# Mutating a minibinder against a bacterial Clan AA aspartic protease

Our target was a bacterial Clan AA aspartic protease: MKAVLRGEIRNSIPYFRYRLGSDGTLELSSRHGNEITADTGFSGTIALPEETLERMAVEFAAVEEFRLADGQRVELPIFWGTVNLNGEEIETWFIPGDPLVGMEFFEVAGTQLNLDFKTGTIDLKR

We started from this minibinder: MYDKAEAYKEIWRVIKESPAQPDKIREHEGLKARARDPGISEEERQATYQAIKDILAEIVEGFDPDLLARYLAARARLSQ

Backbone model:
Amino acid sequence: MKAVLRGEIRNSIPYFRYRLGSDGTLELSSRHGNEITADTGFSGTIALPEETLERMAVEFAAVEEFRLADGQRVELPIFWGTVNLNGEEIETWFIPGDPLVGMEFFEVAGTQLNLDFKTGTIDLKR
Amino acid sequence: MYDKAEAYKEIWRVIKESPAQPDKIREHEGLKARARDPGISEEERQATYQAIKDILAEIVEGFDPDLLARYLAARARLSQ
């Protein structure tokens, strides 16, 4: 297996990094950009702040219901767009929210998510 | 912020409540499920996303005047 995305564990929270591409794609990066939480408790793909989504090349696809941690149910729009990961384009969907990468994205983009608490690293491997 | 979320909900309501196009709405649901299947190739995923975009456009093109007016009003809220 080969790592396709590497991040850091800080204060017991694993993070990758992201930035917007000039073409309106989301670049997931090992080295550059803002922090995005790797959240195995999030069953979706990617959440991003509304202002970030407004600058992306995304298309409205539907409204779906999501259950929050407190049991509250909310309806949120979902948007189709593109993640760039090591030059590979992955079509996925996004919701508005704090920056998160969830289980559905890990399943599409990789085969194993490895947390190494000794080195303080998280790796998405393919 | 609140206005854009409510505008998307209204757009979706207009789409889902269009009584003249139930087959297209079912097709959209099937395409959405297929696009999220982790087992399909990226080429097929991209084609499925294009089909989703196309079917939504077809639904909008089929709106009667009352539905179209609601749709356009909600769309205008997104531009503000």

Every structure and binding outcome here was predicted from modelled complexes, rather than measured.

## 1. W12L and I52Y

The first candidate combined W12L in helix 1 with I52Y in helix 3, and its predicted affinity was far lower. Trp12 had lain against the target's Phe60, Ala62 and Val63, hydrogen bonding to the Val63 backbone, while Ile52 had touched target Trp80. Now the binder sat differently, with Leu12 against target Glu59 and Trp80, and Tyr52 against Phe60, Pro77 and Phe79. Either mutation could have caused the shift, and the starting design remained the current lead.

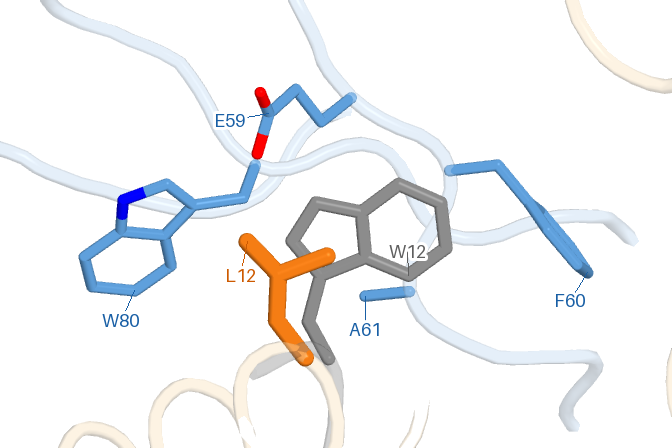
W12L near target Glu59, Phe60, Ala61 and Trp80, with the old binder overlaid on the new pose, the old side chain gray, the new one orange and target residues blue. The close-ups each come from a single predicted structure, whose polar contacts are dashed; the text counts only contacts that most of the models share.

## 2. K32M

With K32M, in helix 2, the modelled interface improved. Lys32 had formed a salt bridge with the target's Glu64, whereas methionine settled against Ala61, Ile78 and Trp80. Elsewhere, binder Lys53 reached target Glu59, and binder Tyr49 left Thr92. Why would giving up a salt bridge help? Probably because covering a hydrophobic patch was worth more than pairing charges that water could also satisfy. This candidate became the current lead.

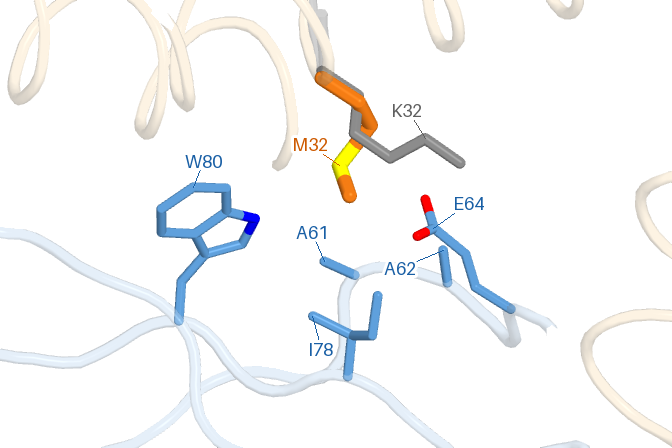
K32M beside target Ala61, Glu64, Ile78 and Trp80.

## 3. I55V

Next came I55V, in helix 3, which left predicted affinity about the same. Neither side chain made lasting contact with the target, so removing one carbon changed little. The lead kept Ile55.

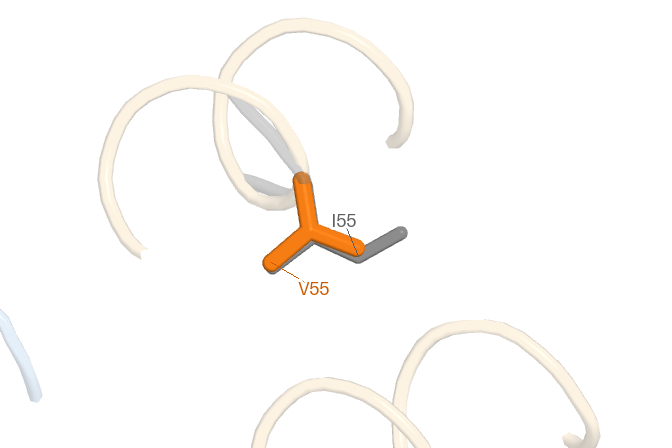
I55V, with no target residue close enough to draw.

## 4. A5V and L78V

Pairing A5V in helix 1 with L78V in helix 4 gave a better predicted binder. Ala5 had made no steady contact, but the larger valine reached the target's Pro77. Binder position 78 stayed clear of the target before and after. The added nonpolar contact was a plausible explanation, although neither mutation was tested alone. Both were carried forward.

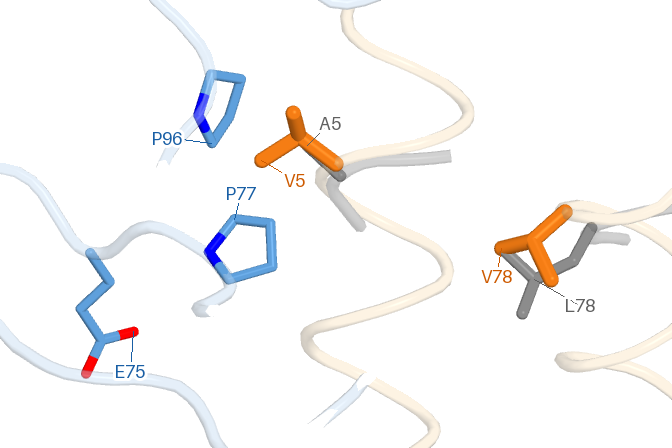
A5V and L78V, with target Glu75, Pro77 and Pro96.

## 5. H28M

H28M, in helix 2, made the modelled interface deteriorate sharply. His28 had hydrogen bonded to the backbone of target Ala61, and methionine offered no lasting contact in exchange. The binder's Met32 and Leu56 lost Ala61 too, suggesting that this polar link held neighboring nonpolar groups in place. His28 stayed.

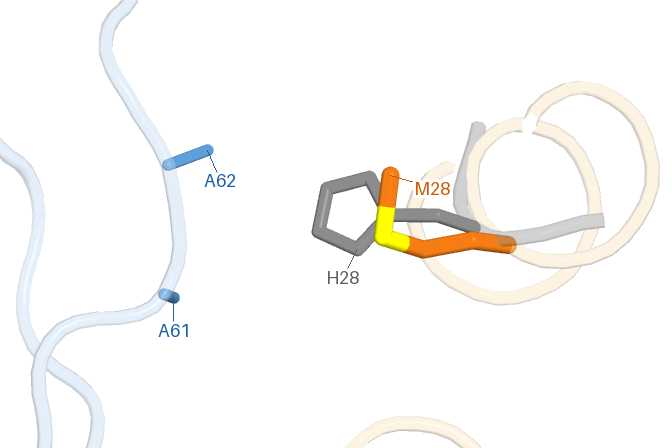
H28M next to target Ala61 and Ala62.

## 6. Y49V

The candidate carrying Y49V, in helix 3, was superior by the score. Tyr49 had spread over the target's Trp80, Glu91, Thr92 and Trp93, while valine touched only Trp80. So here less contact did better, which the contacts alone could not explain. Perhaps the ring had crowded the site, and a compact side chain let the helix settle. Val49 joined the current lead.

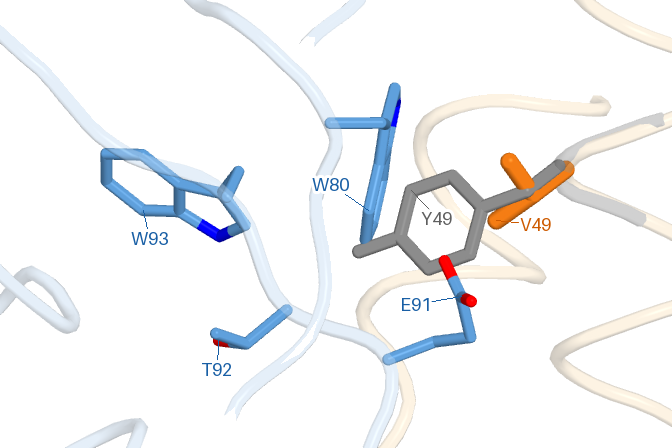
Y49V facing target Trp80, Glu91, Thr92 and Trp93.

## 7. Y2W

Y2W, early in helix 1, produced a comparable predicted binder. Tyr2 had only grazed the target's Glu50. Trp2 made a backbone hydrogen bond to that residue and rested on target Leu76 and Pro96. Notice that these extra contacts brought no evident gain, and the mutation was not kept.

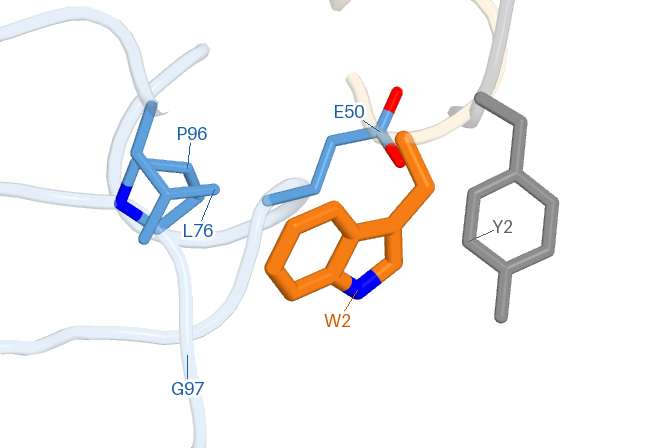
Y2W among target Glu50, Leu76, Pro96 and Gly97.

## 8. Y8V

Further along helix 1, Y8V lowered predicted affinity greatly. Tyr8 had nestled against the target's Phe60, Pro77 and Phe79. Valine no longer reached Phe79, and binder Val5 came away from Pro77 as well. This aromatic patch apparently needed a broad side chain to cover it, and the lead retained Tyr8.

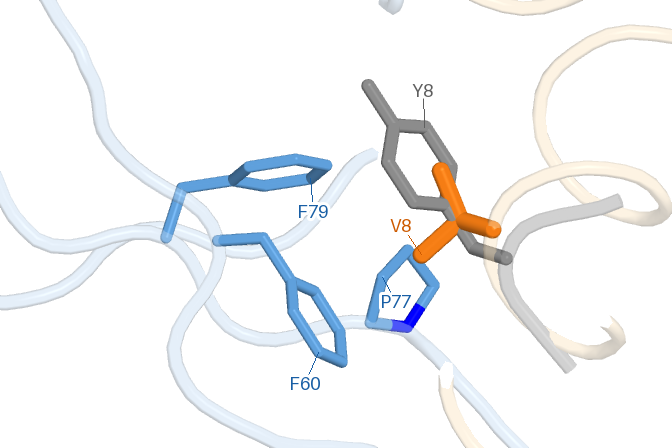
Y8V against target Phe60, Pro77 and Phe79.

## 9. W12L and V49M

W12L in helix 1, now combined with V49M in helix 3, gave a far poorer predicted binder. In the current lead, Trp12 gripped the target's Phe60, Ala62 and Val63, and Val49 touched Trp80. The candidate could not be placed reliably, so its contacts were unknown. Losing the tryptophan was a reasonable suspect, but methionine might also have contributed. Neither mutation was kept.

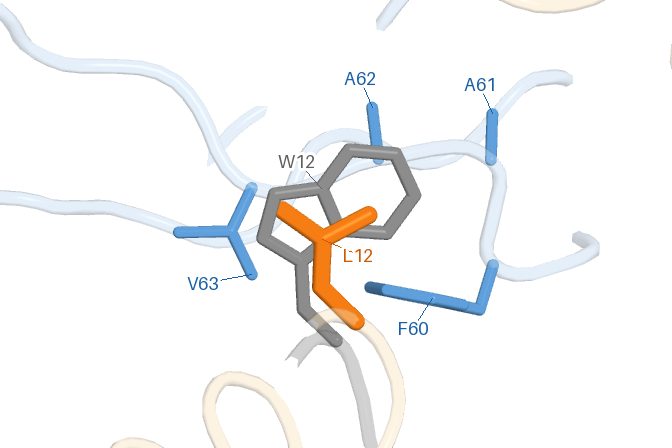
W12L, with target Phe60, Ala61, Ala62 and Val63.

## 10. M32A

Back in helix 2, M32A was inferior by the score. Met32 had been leaning on the target's Ala61 and Trp80, and alanine held on to neither. Taken with the earlier lysine, this suggested that the position needed both length and nonpolar character. Methionine remained.

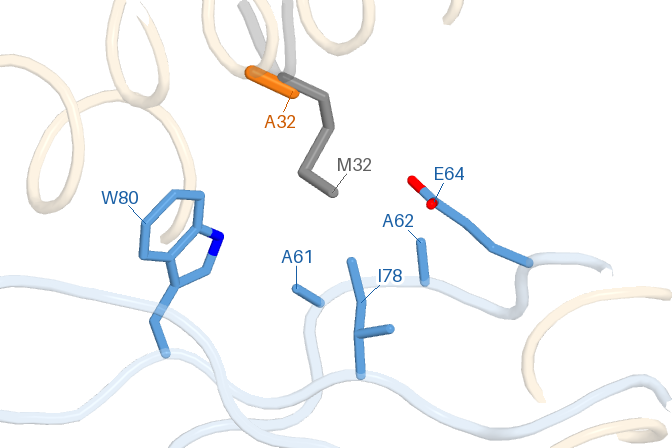
M32A near target Ala61, Ile78 and Trp80.

## 11. W12I

With W12I alone, in helix 1, predicted affinity was much lower. Isoleucine still touched the target's Phe60, Ala62 and Val63, but the hydrogen bond to the Val63 backbone vanished. The binder's Lys4, Val5 and Leu56 also lost packing against target Glu54, Pro77 and Ala61, respectively, and a new salt bridge from binder Lys9 to target Glu75 did not compensate.

Hydrophobicity alone, then, seemed insufficient. Tryptophan offers a broad ring and an NH donor, and both isoleucine and leucine lack these features. Trp12 stayed.

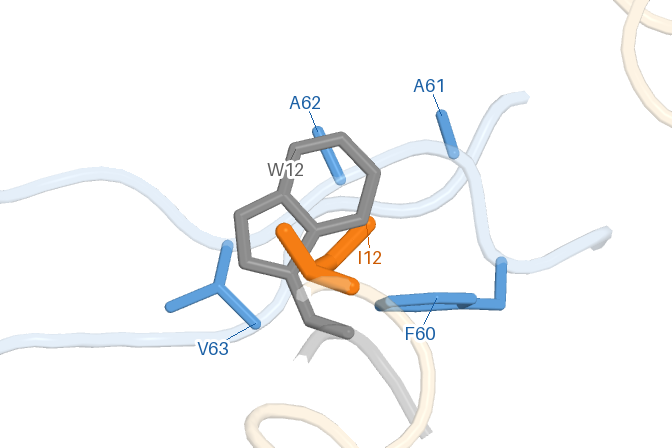
W12I beside target Phe60, Ala62 and Val63.

## 12. P38K and E42Q

P38K, in the loop before helix 3, and E42Q, within that helix, together left the candidate level by the score. Pro38 had touched target Glu107 and Val108, while lysine gave up Val108 and formed a salt bridge with Glu107. Gln42 kept the glutamate's contact with target Ile90 but lost its hydrogen bond to the Glu91 backbone. Binder Met32 also left target Trp80, and binder Arg36 lost its salt bridge to Glu104. Gains and losses may have balanced, and the current lead was unchanged.

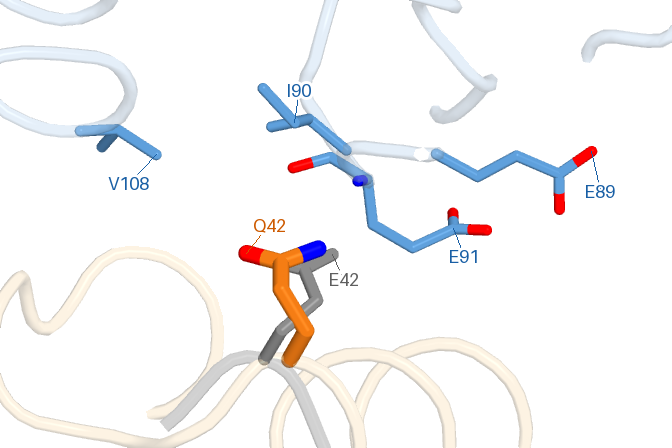
E42Q near target Glu89, Ile90, Glu91 and Val108.

## 13. R45I

The modelled interface deteriorated with R45I, in helix 3. Both side chains rested against the target's Glu91, but binder Met32 lost Trp80, and binder Glu42 lost Ile90 and its bond to the Glu91 backbone. Similar losses had been partly tolerated in the previous candidate, so they were an incomplete explanation. A long, positive side chain may simply have suited this acidic surface better. Arg45 was retained.

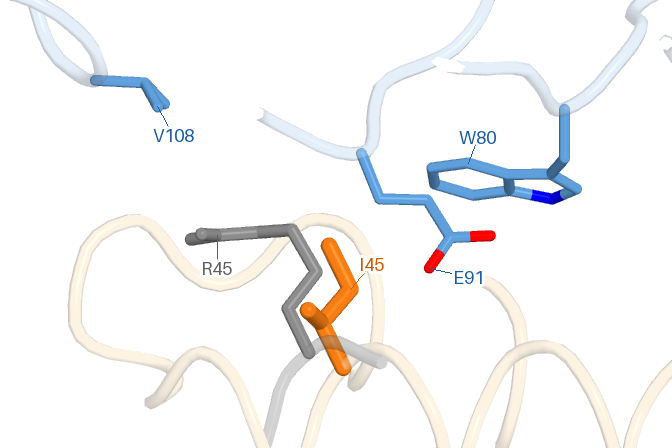
R45I with target Trp80, Glu91 and Val108.

## 14. M1L

At the binder's N terminus, M1L made no appreciable difference to predicted affinity. Leucine touched the target's Glu50 just as methionine had, as you might expect from nonpolar side chains of similar size. Met1 stayed.

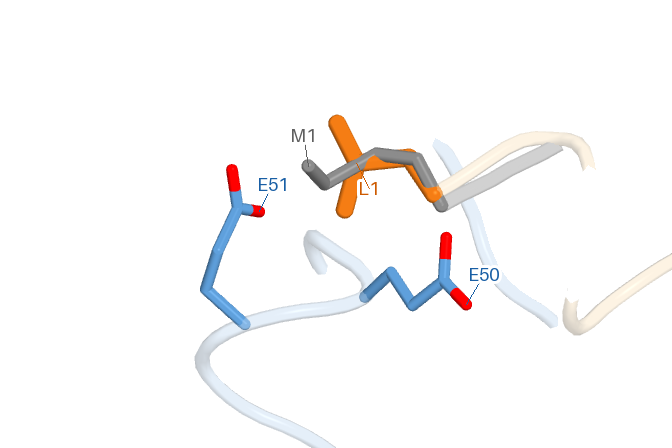
M1L next to target Glu50 and Glu51.

## 15. E42P

E42P yielded an equally good predicted binder, or nearly so. Proline gave up both the contact with target Ile90 and the hydrogen bond to the Glu91 backbone, suggesting that these contributed little. Its position near the start of helix 3, where proline is often tolerated, may have helped. It was not adopted.

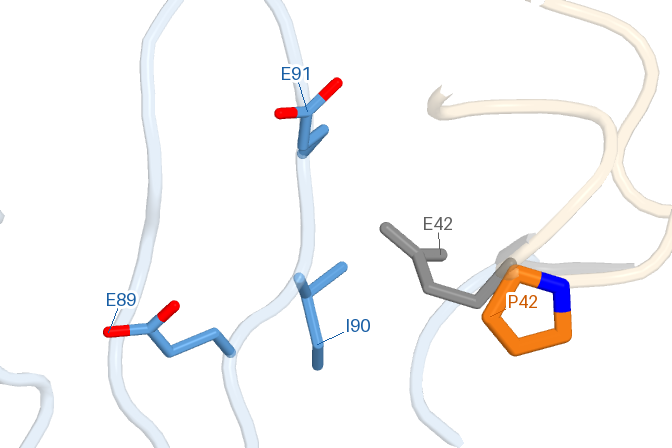
E42P near target Glu89, Ile90 and Glu91.

## 16. Y2H

With Y2H, in helix 1, the modelled interface held steady. Tyrosine's faint contact with target Glu50 disappeared, and histidine found no stable partner. Since tryptophan had also made little difference, this position seemed peripheral. The lead kept Tyr2.

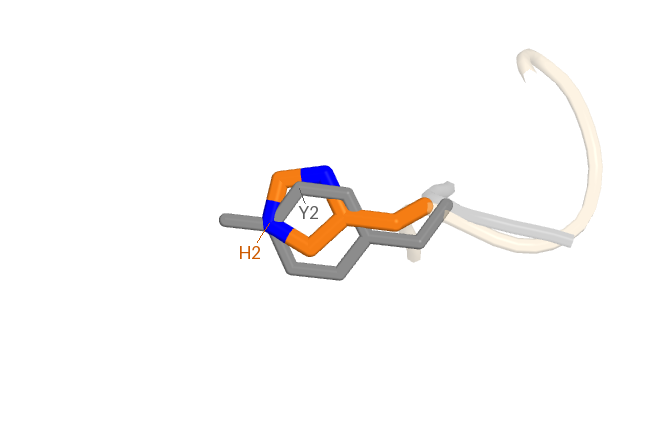
Y2H, with no target residue near enough to show.

## 17. K53P

Predicted affinity was essentially unchanged by K53P, in helix 3. Proline touched the target's Glu59 as lysine had, and binder Ile52 gained contact with target Ala61. The positive charge appeared dispensable. Proline usually strains the middle of a helix, and the contacts did not reveal why it was tolerated here. Lys53 remained.

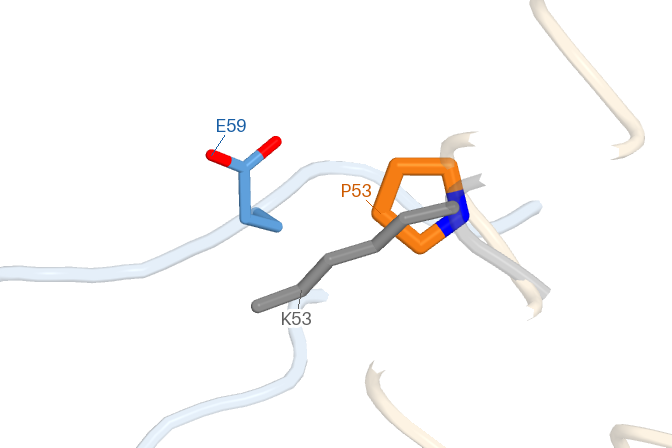
K53P beside target Glu59.

## 18. E42D

The E42D candidate, again altered in helix 3, roughly tied by the score. The shorter aspartate lost the links to target Ile90 and Glu91 and sat near the like charge of target Glu88. Even that had no evident cost, reinforcing the impression of a permissive position. Glu42 stayed.

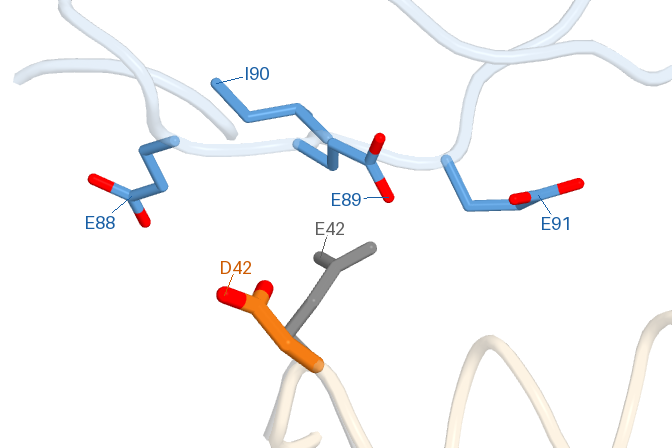
E42D among target Glu88, Glu89, Ile90 and Glu91.

## 19. R36L and Q46I

R36L in helix 2, together with Q46I in helix 3, gave a much poorer predicted binder. Arg36 had formed salt bridges with the target's Glu64 and Glu104 while lying against Trp80 and Trp93. Leucine preserved only the tryptophan contacts. Meanwhile, Ile46 merely brushed target Glu91, against which Gln46 had packed. Losing the charge pairing was a likely cause, but the two mutations were never separated. Neither was carried forward.

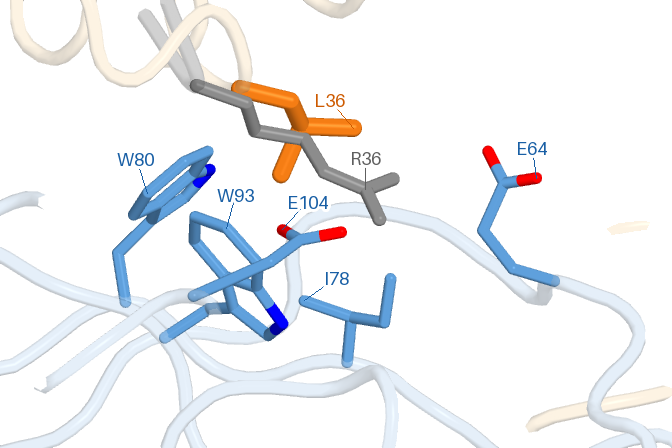
R36L surrounded by target Glu64, Trp80, Trp93 and Glu104.

## The resulting design and what the target favored

The best design overall was candidate 6, carrying A5V, K32M, Y49V and L78V. Its predicted affinity was far higher than the starting design's, and its interface was modelled with confidence.

Here is its sequence: MYDKVEAYKEIWRVIKESPAQPDKIREHEGLMARARDPGISEEERQATVQAIKDILAEIVEGFDPDLLARYLAARARVSQ

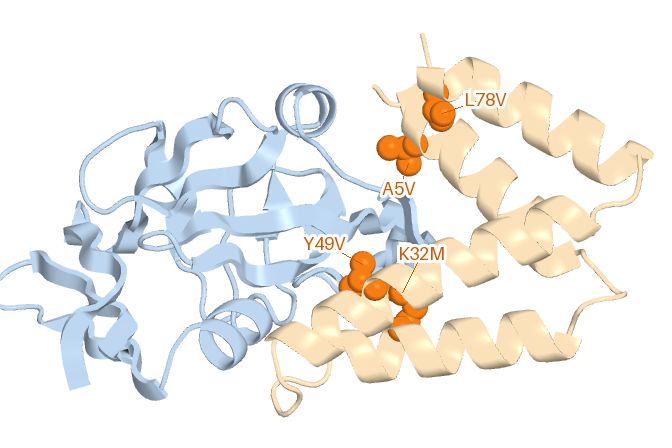
The final complex, with the target pale blue, the binder pale orange and side chains that differ from the start as orange spheres.

So what did this target want? The predictions favored large aromatics on binder helix 1: Tyr8 over target Phe60, Pro77 and Phe79, and Trp12 over Phe60, Ala62 and Val63. They also favored side chains able to hydrogen bond to the target's backbone, with Trp12 reaching Val63 and His28 reaching Ala61.

Around target Trp80, the preference was for a long nonpolar side chain at binder position 32 and a compact one at 49. Near the target's glutamates, the predictions favored keeping the binder's Arg45 and probably Arg36. Binder Val5 against target Pro77 may have helped, though it arrived together with Val78.

Binder positions 1, 2, 42, 53 and 55 tolerated the substitutions tried, without gain. The changes to avoid, by these predictions, were shrinking the aromatics at 8 and 12, shortening Met32, and trading His28 or Arg45 for purely nonpolar side chains.